# Fitting a nanobody to a DUF7666 protein

How do you grip a surface where oily side chains, hydroxyl groups and charges of both signs sit side by side? Covering a hydrophobic patch usually pays, but stripping water from a polar neighbour costs energy unless the binder supplies a new partner. That was the problem posed by our target, a DUF7666 domain-containing protein from Actinomycetota.

The target sequence: MAGGVLIDVTDIDTYKVQDFIDFHGVAVEDGWAVVYKAVDDDLKSGRGFAYPIGETVTAKDWKPSKECGNGLHFGFRPAVARTYFEAATRFLECHVEVATMVALGDKVKAQSCRVIREVDLDGNAVES

The starting nanobody, of 116 residues: QVQLVESGGGLVRTGGSLRLSCAASGSDVRFLIFKWYRQAPGLQREWIATIRLFGDVDYASSVEGRFTGSRENEETVYLYLNNLEPEDTAVYYCEVFNVRTEKDYWGQGTQVTVSS

Structure prediction before any mutation:
Amino acid sequence: MAGGVLIDVTDIDTYKVQDFIDFHGVAVEDGWAVVYKAVDDDLKSGRGFAYPIGETVTAKDWKPSKECGNGLHFGFRPAVARTYFEAATRFLECHVEVATMVALGDKVKAQSCRVIREVDLDGNAVES
Amino acid sequence: QVQLVESGGGLVRTGGSLRLSCAASGSDVRFLIFKWYRQAPGLQREWIATIRLFGDVDYASSVEGRFTGSRENEETVYLYLNNLEPEDTAVYYCEVFNVRTEKDYWGQGTQVTVSS
């Protein structure tokens, strides 16, 4: 690092929702966070749950704990979401409620999401 | 640019242990997710562990309980291989993904050989 100036991250805890949003630059509109899911060609996660575009998806196994698992999991960028599902071929923009989501460092989990559209790795809508 | 150096491989007896390391250098090494893979001759490369930005580690079921990943700092991670068996013989690769630049980098691999 030239110049010796660093972004001070000592007070940031990305297991706290507001810090997660601020540190990762997550867009929020009217209390909904814009997050991303990596899926296969059938719009299914690595756990086999389907994410049909235009629908609301709800996890039956939801636990609001800070532990991994139990709920729907999302990355703050499509390429970050891909790090959780190596075989993924498609990416979805999803919206989750900030008030109930759980921040887990470099990912977020939620009980439900709105599945908005398919995107490329840059987060841009995929047109047919 | 990020360069990766794996080390710590070698020959070990069944039941033995090794510590592999992966050290990253270059510009902006604060935002790396590290992954460990292995590839035995004639087989497909197998994912074995992911060490996240803030130290959480995910494991493949095949190695959970025997292998432990840890993050020493932003640029260096370890993989502890315990209770090794001959089927663990492989070249072990480190890969990193920089979440800010969205680029990934691979090391050259380090050989692990487990003898009976």

Every structure and outcome I describe was computed, not measured. Residues were numbered sequentially along each chain, without an antibody scheme, and each step was built on the best design so far, the current lead.

## Step 1: p.Phe54Gly, p.Asp56Ser and p.Glu102Asp

We began with three shortened binder side chains. In CDR2, Phe54 had rested on the target's Thr14 and Gly105, and Asp56 had hydrogen-bonded to its Tyr15. In CDR3, Glu102 had formed a salt bridge with target Arg77.

The verdict was reduced predicted binding, so the starting design stayed. No reliable pose emerged, but shorter side chains may have left those partners out of reach.

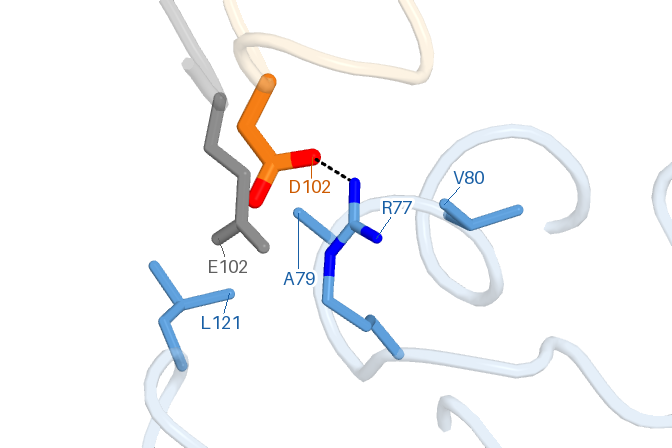
Here is p.Glu102Asp near target Arg77 and Ala79, with the old side chain gray, the new one orange and the target's residues blue. The close-ups each come from a single predicted structure, whose polar contacts are dashed; the text follows the consensus of the predictions, so the two can differ.

## Step 2: p.Arg52Phe and p.Arg100Gln

Binder Arg52 had hydrogen-bonded to target Thr83 and leaned on Tyr84 and Asp106. Binder Arg100 had bonded to the backbone of target Phe23.

My read of the prediction for replacing both: probably a large loss in affinity. The variant could not be placed with confidence and was dropped. Phenylalanine cannot make arginine's hydrogen bonds, although either substitution might have been responsible.

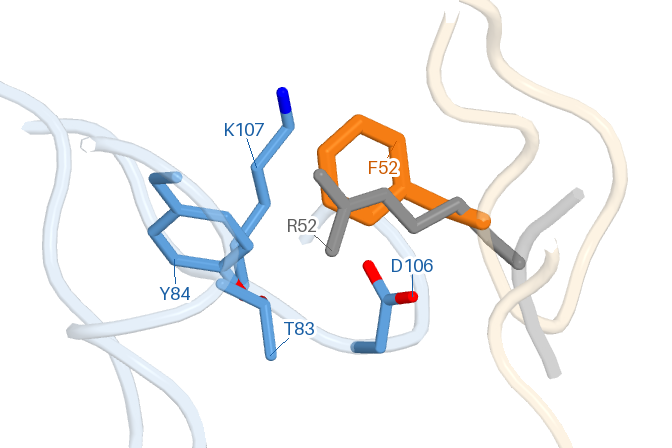
The p.Arg52Phe substitution is shown with target Thr83, Tyr84 and Asp106.

## Step 3: p.Ile33Ser, p.Phe54Ser and p.Phe97Thr

Next, three hydrophobic binder residues became small and polar. Ile33, in CDR1, had grazed target Thr83 and Asp106; Phe54 had covered target Thr14 and Gly105; and Phe97 had lain on target Ala79 and Thr83.

As modelled, this rendered the binder far less potent than the current lead, which stood. The pose was uncertain, but I suspected lost hydrophobic burial.

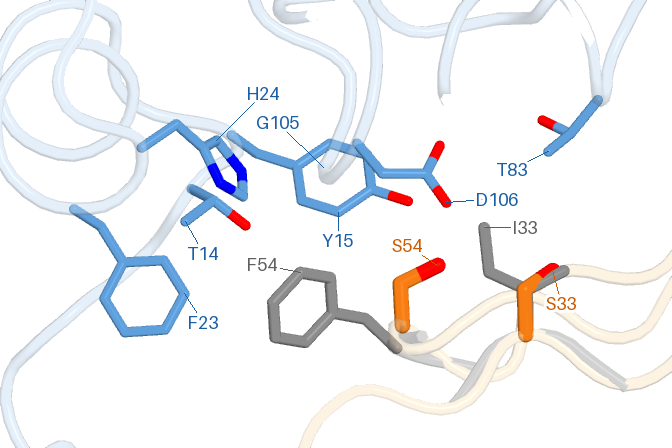
Laid onto the earlier pose, p.Phe54Ser and p.Ile33Ser appear with target Thr14, Thr83, Gly105 and Asp106.

## Step 4: p.Arg52His, p.Phe54His and p.Val99Ile

Histidines replaced the arginine bonded to target Thr83 and the phenylalanine on target Thr14 and Gly105. Binder Val99, against target Phe76 and Val80, grew by one carbon.

The computed verdict was greatly improved binding, and this became the current lead. The pose shifted: His52 met target Thr83 and Tyr84, His54 met target Tyr15 and Gly105, and Ile99 kept valine's partners. Framework Trp47 also reached target Glu86. Compact polar rings may have suited this mixed surface, though no substitution was tested alone.

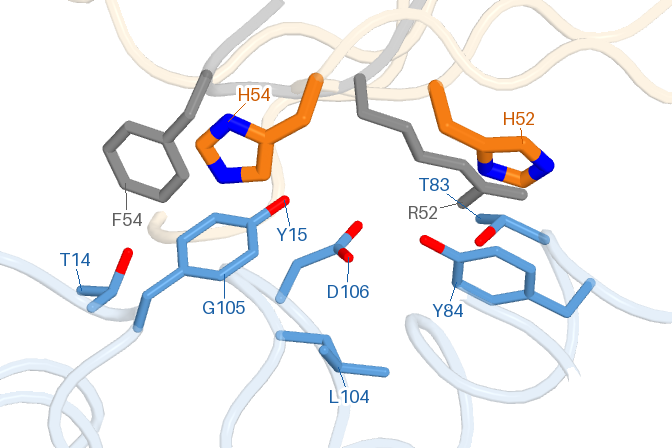
Target Tyr15, Thr83, Tyr84 and Gly105 accompany p.Phe54His and p.Arg52His.

## Step 5: p.His54Leu and p.Asp58Glu

Within CDR2, His54 had sat against target Tyr15 and Gly105, while Asp58 had only brushed target Thr83 and Tyr84.

My read: probably a loss in predicted affinity, so neither substitution was kept. Glu58 reached Tyr84, but Leu54 held only Tyr15. Perhaps branched leucine fitted less well than a flat, polar ring.

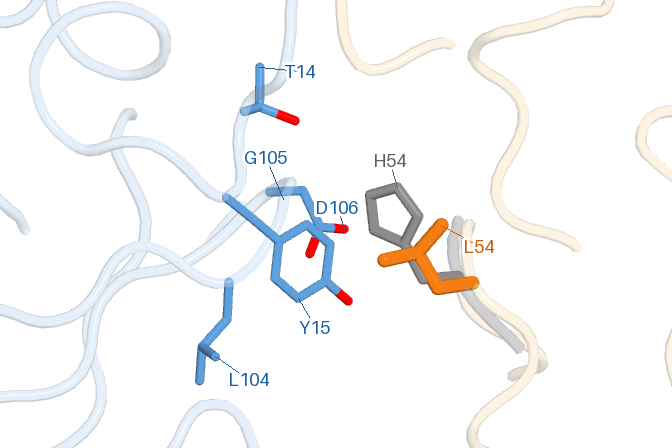
This view shows p.His54Leu with target Tyr15 and Gly105.

## Step 6: p.Lys35Arg, p.Leu53Gln and p.Phe97Tyr

Binder Lys35 had formed a salt bridge with target Glu86, Leu53 had touched target Asp106, and Phe97 had covered target Ala79 and Thr83.

The trio was predicted to leave the binder far less potent and was discarded. Arg35 kept the bridge and new contacts appeared elsewhere, but Gln53 scarcely reached Asp106 and Tyr97 lost Thr83. The added hydroxyl may have been hard to accommodate.

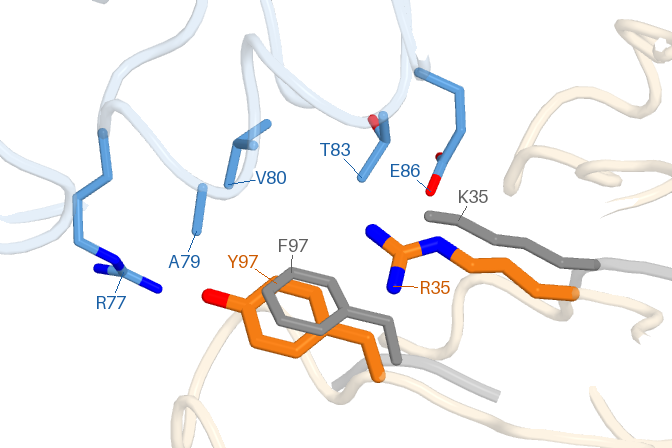
Here p.Phe97Tyr and p.Lys35Arg appear with target Ala79, Thr83 and Glu86.

## Step 7: p.His52Lys, p.Ile99Val and p.Arg100Gly

Binder His52 had pressed against target Thr83 and Tyr84, and Ile99 against target Phe76 and Val80. Arg100 had both touched target Phe23 and bonded to its backbone.

The verdict was sharply reduced predicted binding, and the current lead held. Without a dependable pose, I could only infer that removing a ring and trimming CDR3 sacrificed packing.

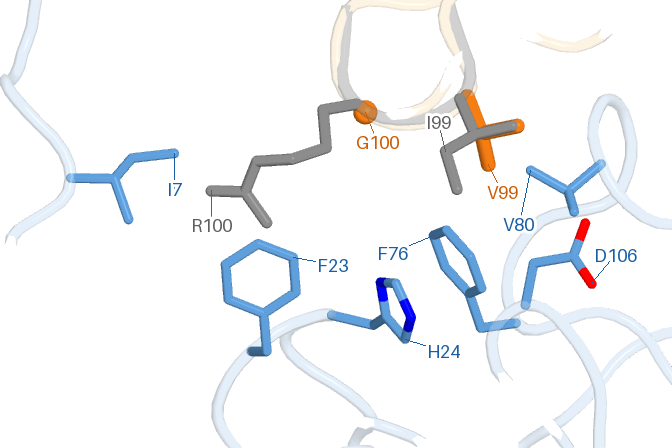
Overlaid on the earlier pose, p.Ile99Val and p.Arg100Gly appear with target Phe23, Phe76 and Val80.

## Step 8: p.Thr50Asn and p.Val57Thr

Back in CDR2, Thr50 had just skimmed target Thr83 and Glu86, and Val57 had made no lasting contact.

My read of the computation: probably a gain in affinity, and both substitutions were carried forward. Asn50 hydrogen-bonded to Glu86 and the Thr83 backbone, while framework Tyr37 gave up its bond to Glu86. Since Thr57 found no steady partner, the bridging amide seemed the likelier cause.

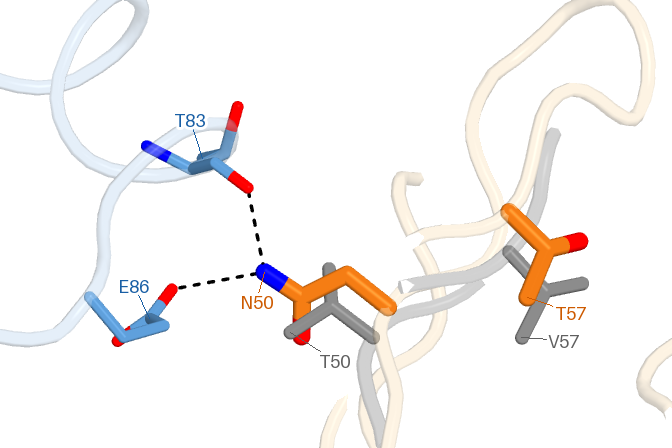
Target Thr83 and Glu86 are drawn with p.Thr50Asn and p.Val57Thr.

## Step 9: p.Asn98His and p.Lys103Glu

These substitutions added a ring and reversed a charge in CDR3, where neither Asn98 nor Lys103 had steadily touched the target.

The modelled binder came out about as potent as the current lead, which stayed. Packing around target Glu86 thinned, but neither new residue engaged the target, which probably explained the indifference.

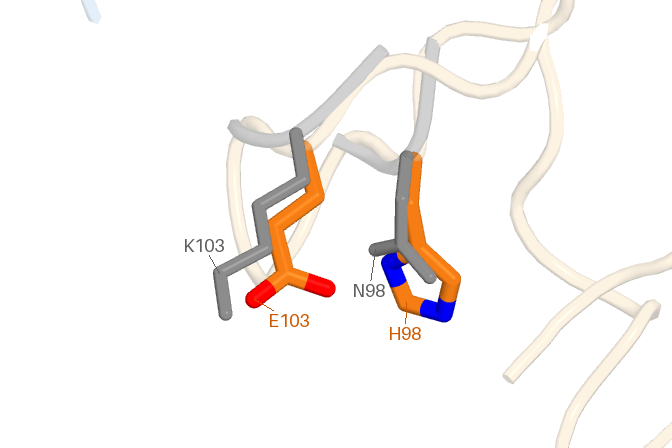
Here are p.Asn98His and p.Lys103Glu, with no target residue near enough to draw.

## Step 10: p.Asn50Thr and p.His54Gly

Binder Asn50, which had bridged target Thr83 and Glu86, reverted to threonine. His54, resting on target Tyr15, lost its side chain.

The predicted verdict was reduced binding, and the pair was set aside. Thr50 and Gly54 hardly reached those partners, although binder Tyr37 regained its bond to Glu86. Both lost grips may have contributed.

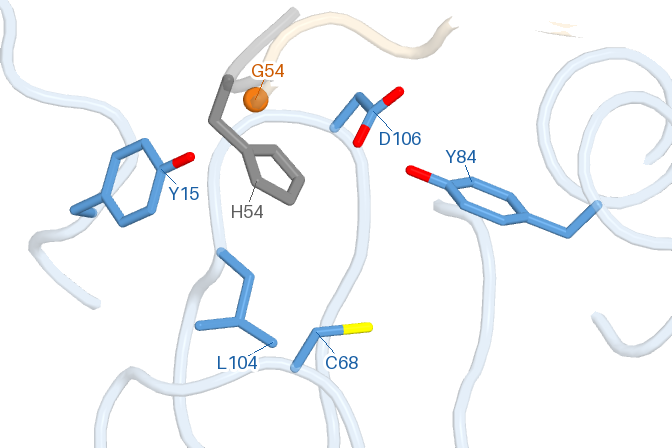
This close-up shows p.His54Gly with target Tyr15, Tyr84 and Asp106.

## Step 11: p.Asn50Glu and p.Phe97Tyr

The same bridging asparagine now became an acid, while binder Phe97, lying on target Ala79, Val80 and Thr83, gained a hydroxyl.

My read: probably a large loss in computed affinity, leaving the current lead in place. No trustworthy pose emerged. A carboxylate beside target Glu86 would invite repulsion, and tyrosine had already featured in the setback at step 6.

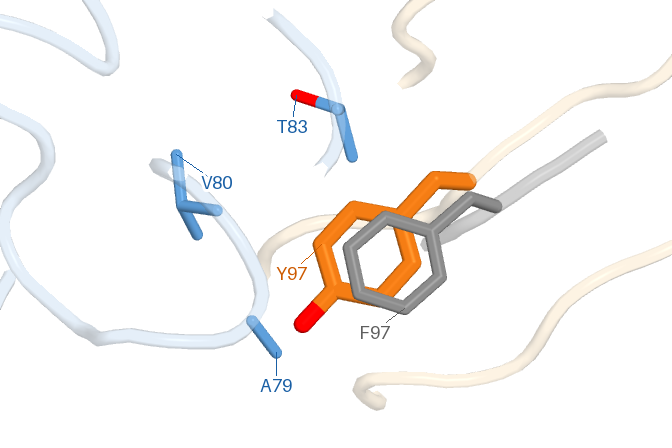
Target Ala79, Val80 and Thr83 are shown with p.Phe97Tyr.

## Step 12: p.Asn50Leu and p.His54Tyr

Here leucine replaced the binder's amide between target Thr83 and Glu86, and a larger ring replaced the histidine on target Tyr15.

The prediction made this binder far less potent, and it went no further. Tyr54 gained a hydrogen bond to target Thr14, but Leu50 merely grazed target Thr83 and Tyr84. Leucine resembles asparagine in size, so I suspected the missing hydrogen bonds at position 50.

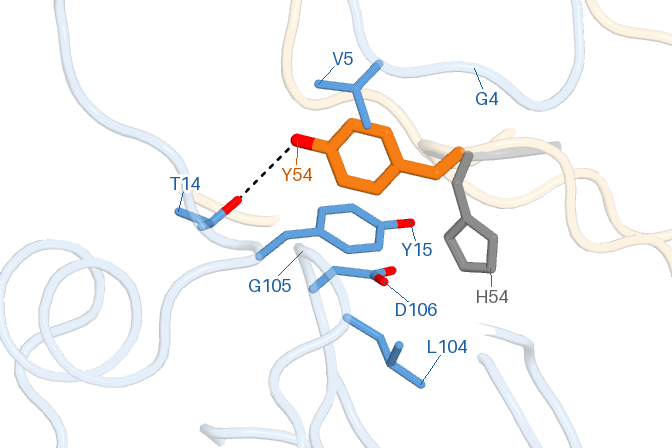
The p.His54Tyr substitution appears with target Thr14, Tyr15 and Gly105.

## Step 13: p.Asp58Glu, p.Asn98His and p.Lys103Glu

Binder Asp58, in glancing contact with target Thr83 and Tyr84, was lengthened alongside substitutions at the two unengaged CDR3 positions.

The verdict was essentially unchanged predicted binding, so nothing was adopted. Glu58 settled on Tyr84, while His98 and Glu103 found no steady partners. Taken with step 9, this suggested that p.Asp58Glu was roughly neutral, pointing to p.His54Leu as the liability in step 5.

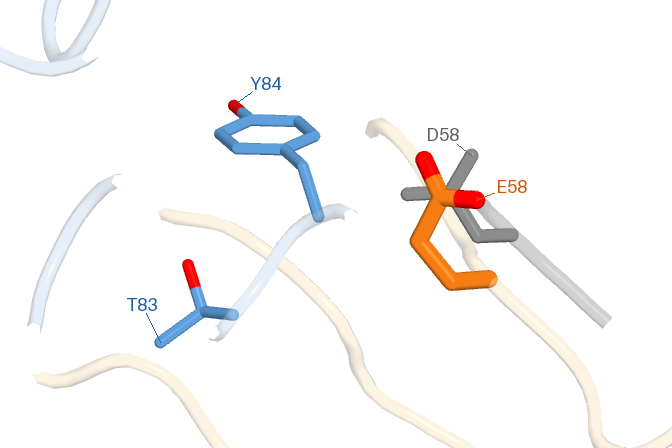
Here p.Asp58Glu is drawn with target Thr83 and Tyr84.

## Step 14: p.Ile33Val, p.Leu53Phe and p.Asp58Glu

Binder Ile33 had rested on target Thr83 and Leu53 on target Asp106, while Asp58 still only brushed target Thr83 and Tyr84.

My read: probably a gain in modelled affinity, and this became the current lead. Val33 kept Thr83, Glu58 and binder Asp56 both met Tyr84, and Phe53 had no steady contact. The contacts did not clearly explain the gain, especially as Glu58 had seemed neutral before.

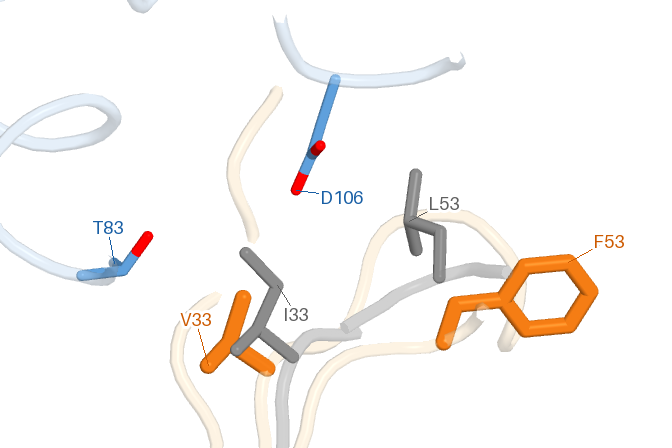
Target Thr83 and Asp106 accompany p.Ile33Val and p.Leu53Phe.

## Step 15: p.Val33Leu, p.Phe97Leu and p.Glu102Val

Binder Val33 and Phe97 had shared target Thr83, with the ring also covering Ala79. Glu102 had paired with target Arg77.

These substitutions were expected to render the binder far less potent and were not kept. Leu33 held Thr83, but Leu97 scarcely reached it, and Val102 touched Arg77 without a salt bridge. Losing the ring and the charge pair plausibly outweighed new packing by binder Phe53.

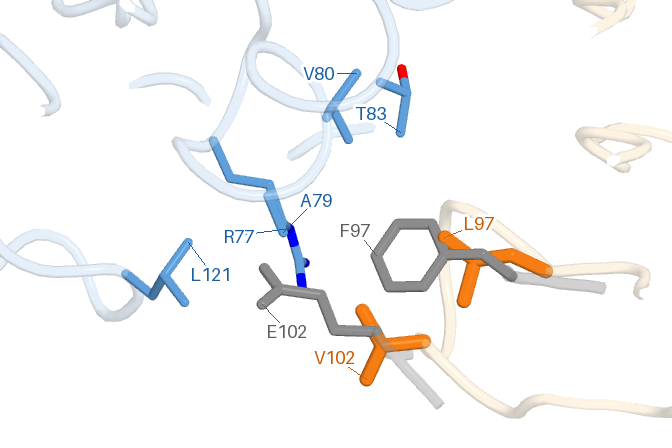
This view shows p.Glu102Val and p.Phe97Leu with target Arg77, Ala79 and Thr83.

## Step 16: p.Phe31Ser, p.His52Arg and p.Arg100Lys

Binder Phe31, in CDR1, and Arg100 had both lain against target Phe23. His52 had hydrogen-bonded to target Tyr84 and the Thr83 backbone.

The computed verdict was greatly reduced binding, and the current lead stood. Lys100 preserved arginine's contacts, but Ser31 lost Phe23. Arg52 gained a salt bridge to target Asp106, while binder Asp56 lost one to target Lys107. Lost aromatic packing, a disturbed CDR2, or both could have been responsible.

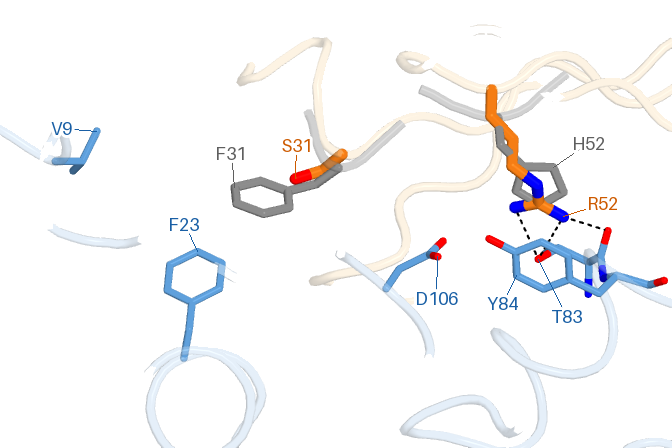
Here p.His52Arg and p.Phe31Ser appear with target Phe23, Thr83, Tyr84 and Asp106.

## What this target wanted from a binder

The best design came from step 14 and was predicted to bind far better than the start, with a confidently modelled interface. It carried p.Ile33Val, p.Thr50Asn, p.Arg52His, p.Leu53Phe, p.Phe54His, p.Val57Thr, p.Asp58Glu and p.Val99Ile.

Its sequence: QVQLVESGGGLVRTGGSLRLSCAASGSDVRFLVFKWYRQAPGLQREWIANIHFHGDTEYASSVEGRFTGSRENEETVYLYLNNLEPEDTAVYYCEVFNIRTEKDYWGQGTQVTVSS

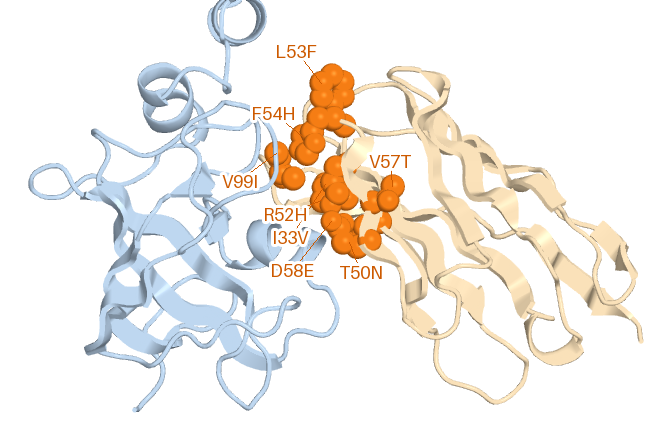
The whole final complex shows the target in pale blue and the binder in pale orange, with side chains that differ from the start as orange spheres.

Because substitutions came in groups, the lessons remained inferences. The predictions favored compact hydrogen-bonding side chains in CDR2: Asn50 between target Thr83 and Glu86, His52 on target Thr83 and Tyr84, and His54, which ended up bonded to target Tyr84 and Asp106.

They also favored keeping hydrophobic cover, with Phe31 on target Phe23, Phe97 on target Ala79 and Thr83, and Ile99 on target Phe76 and Val80. Binder Arg30 and Arg100 bonded to the target's backbone, while binder Lys35, Asp56 and Glu102 paired with target Glu86, Lys107 and Arg77, respectively. Binder positions 98 and 103 tolerated the changes tried.

The predictions disfavored designs that put an acid or leucine at position 50, replaced either histidine, altered Phe31 or Phe97, or shortened or neutralized Glu102. Extra contacts alone were no guarantee: the favored binder covered the oily patches and gave the polar groups between them matching partners.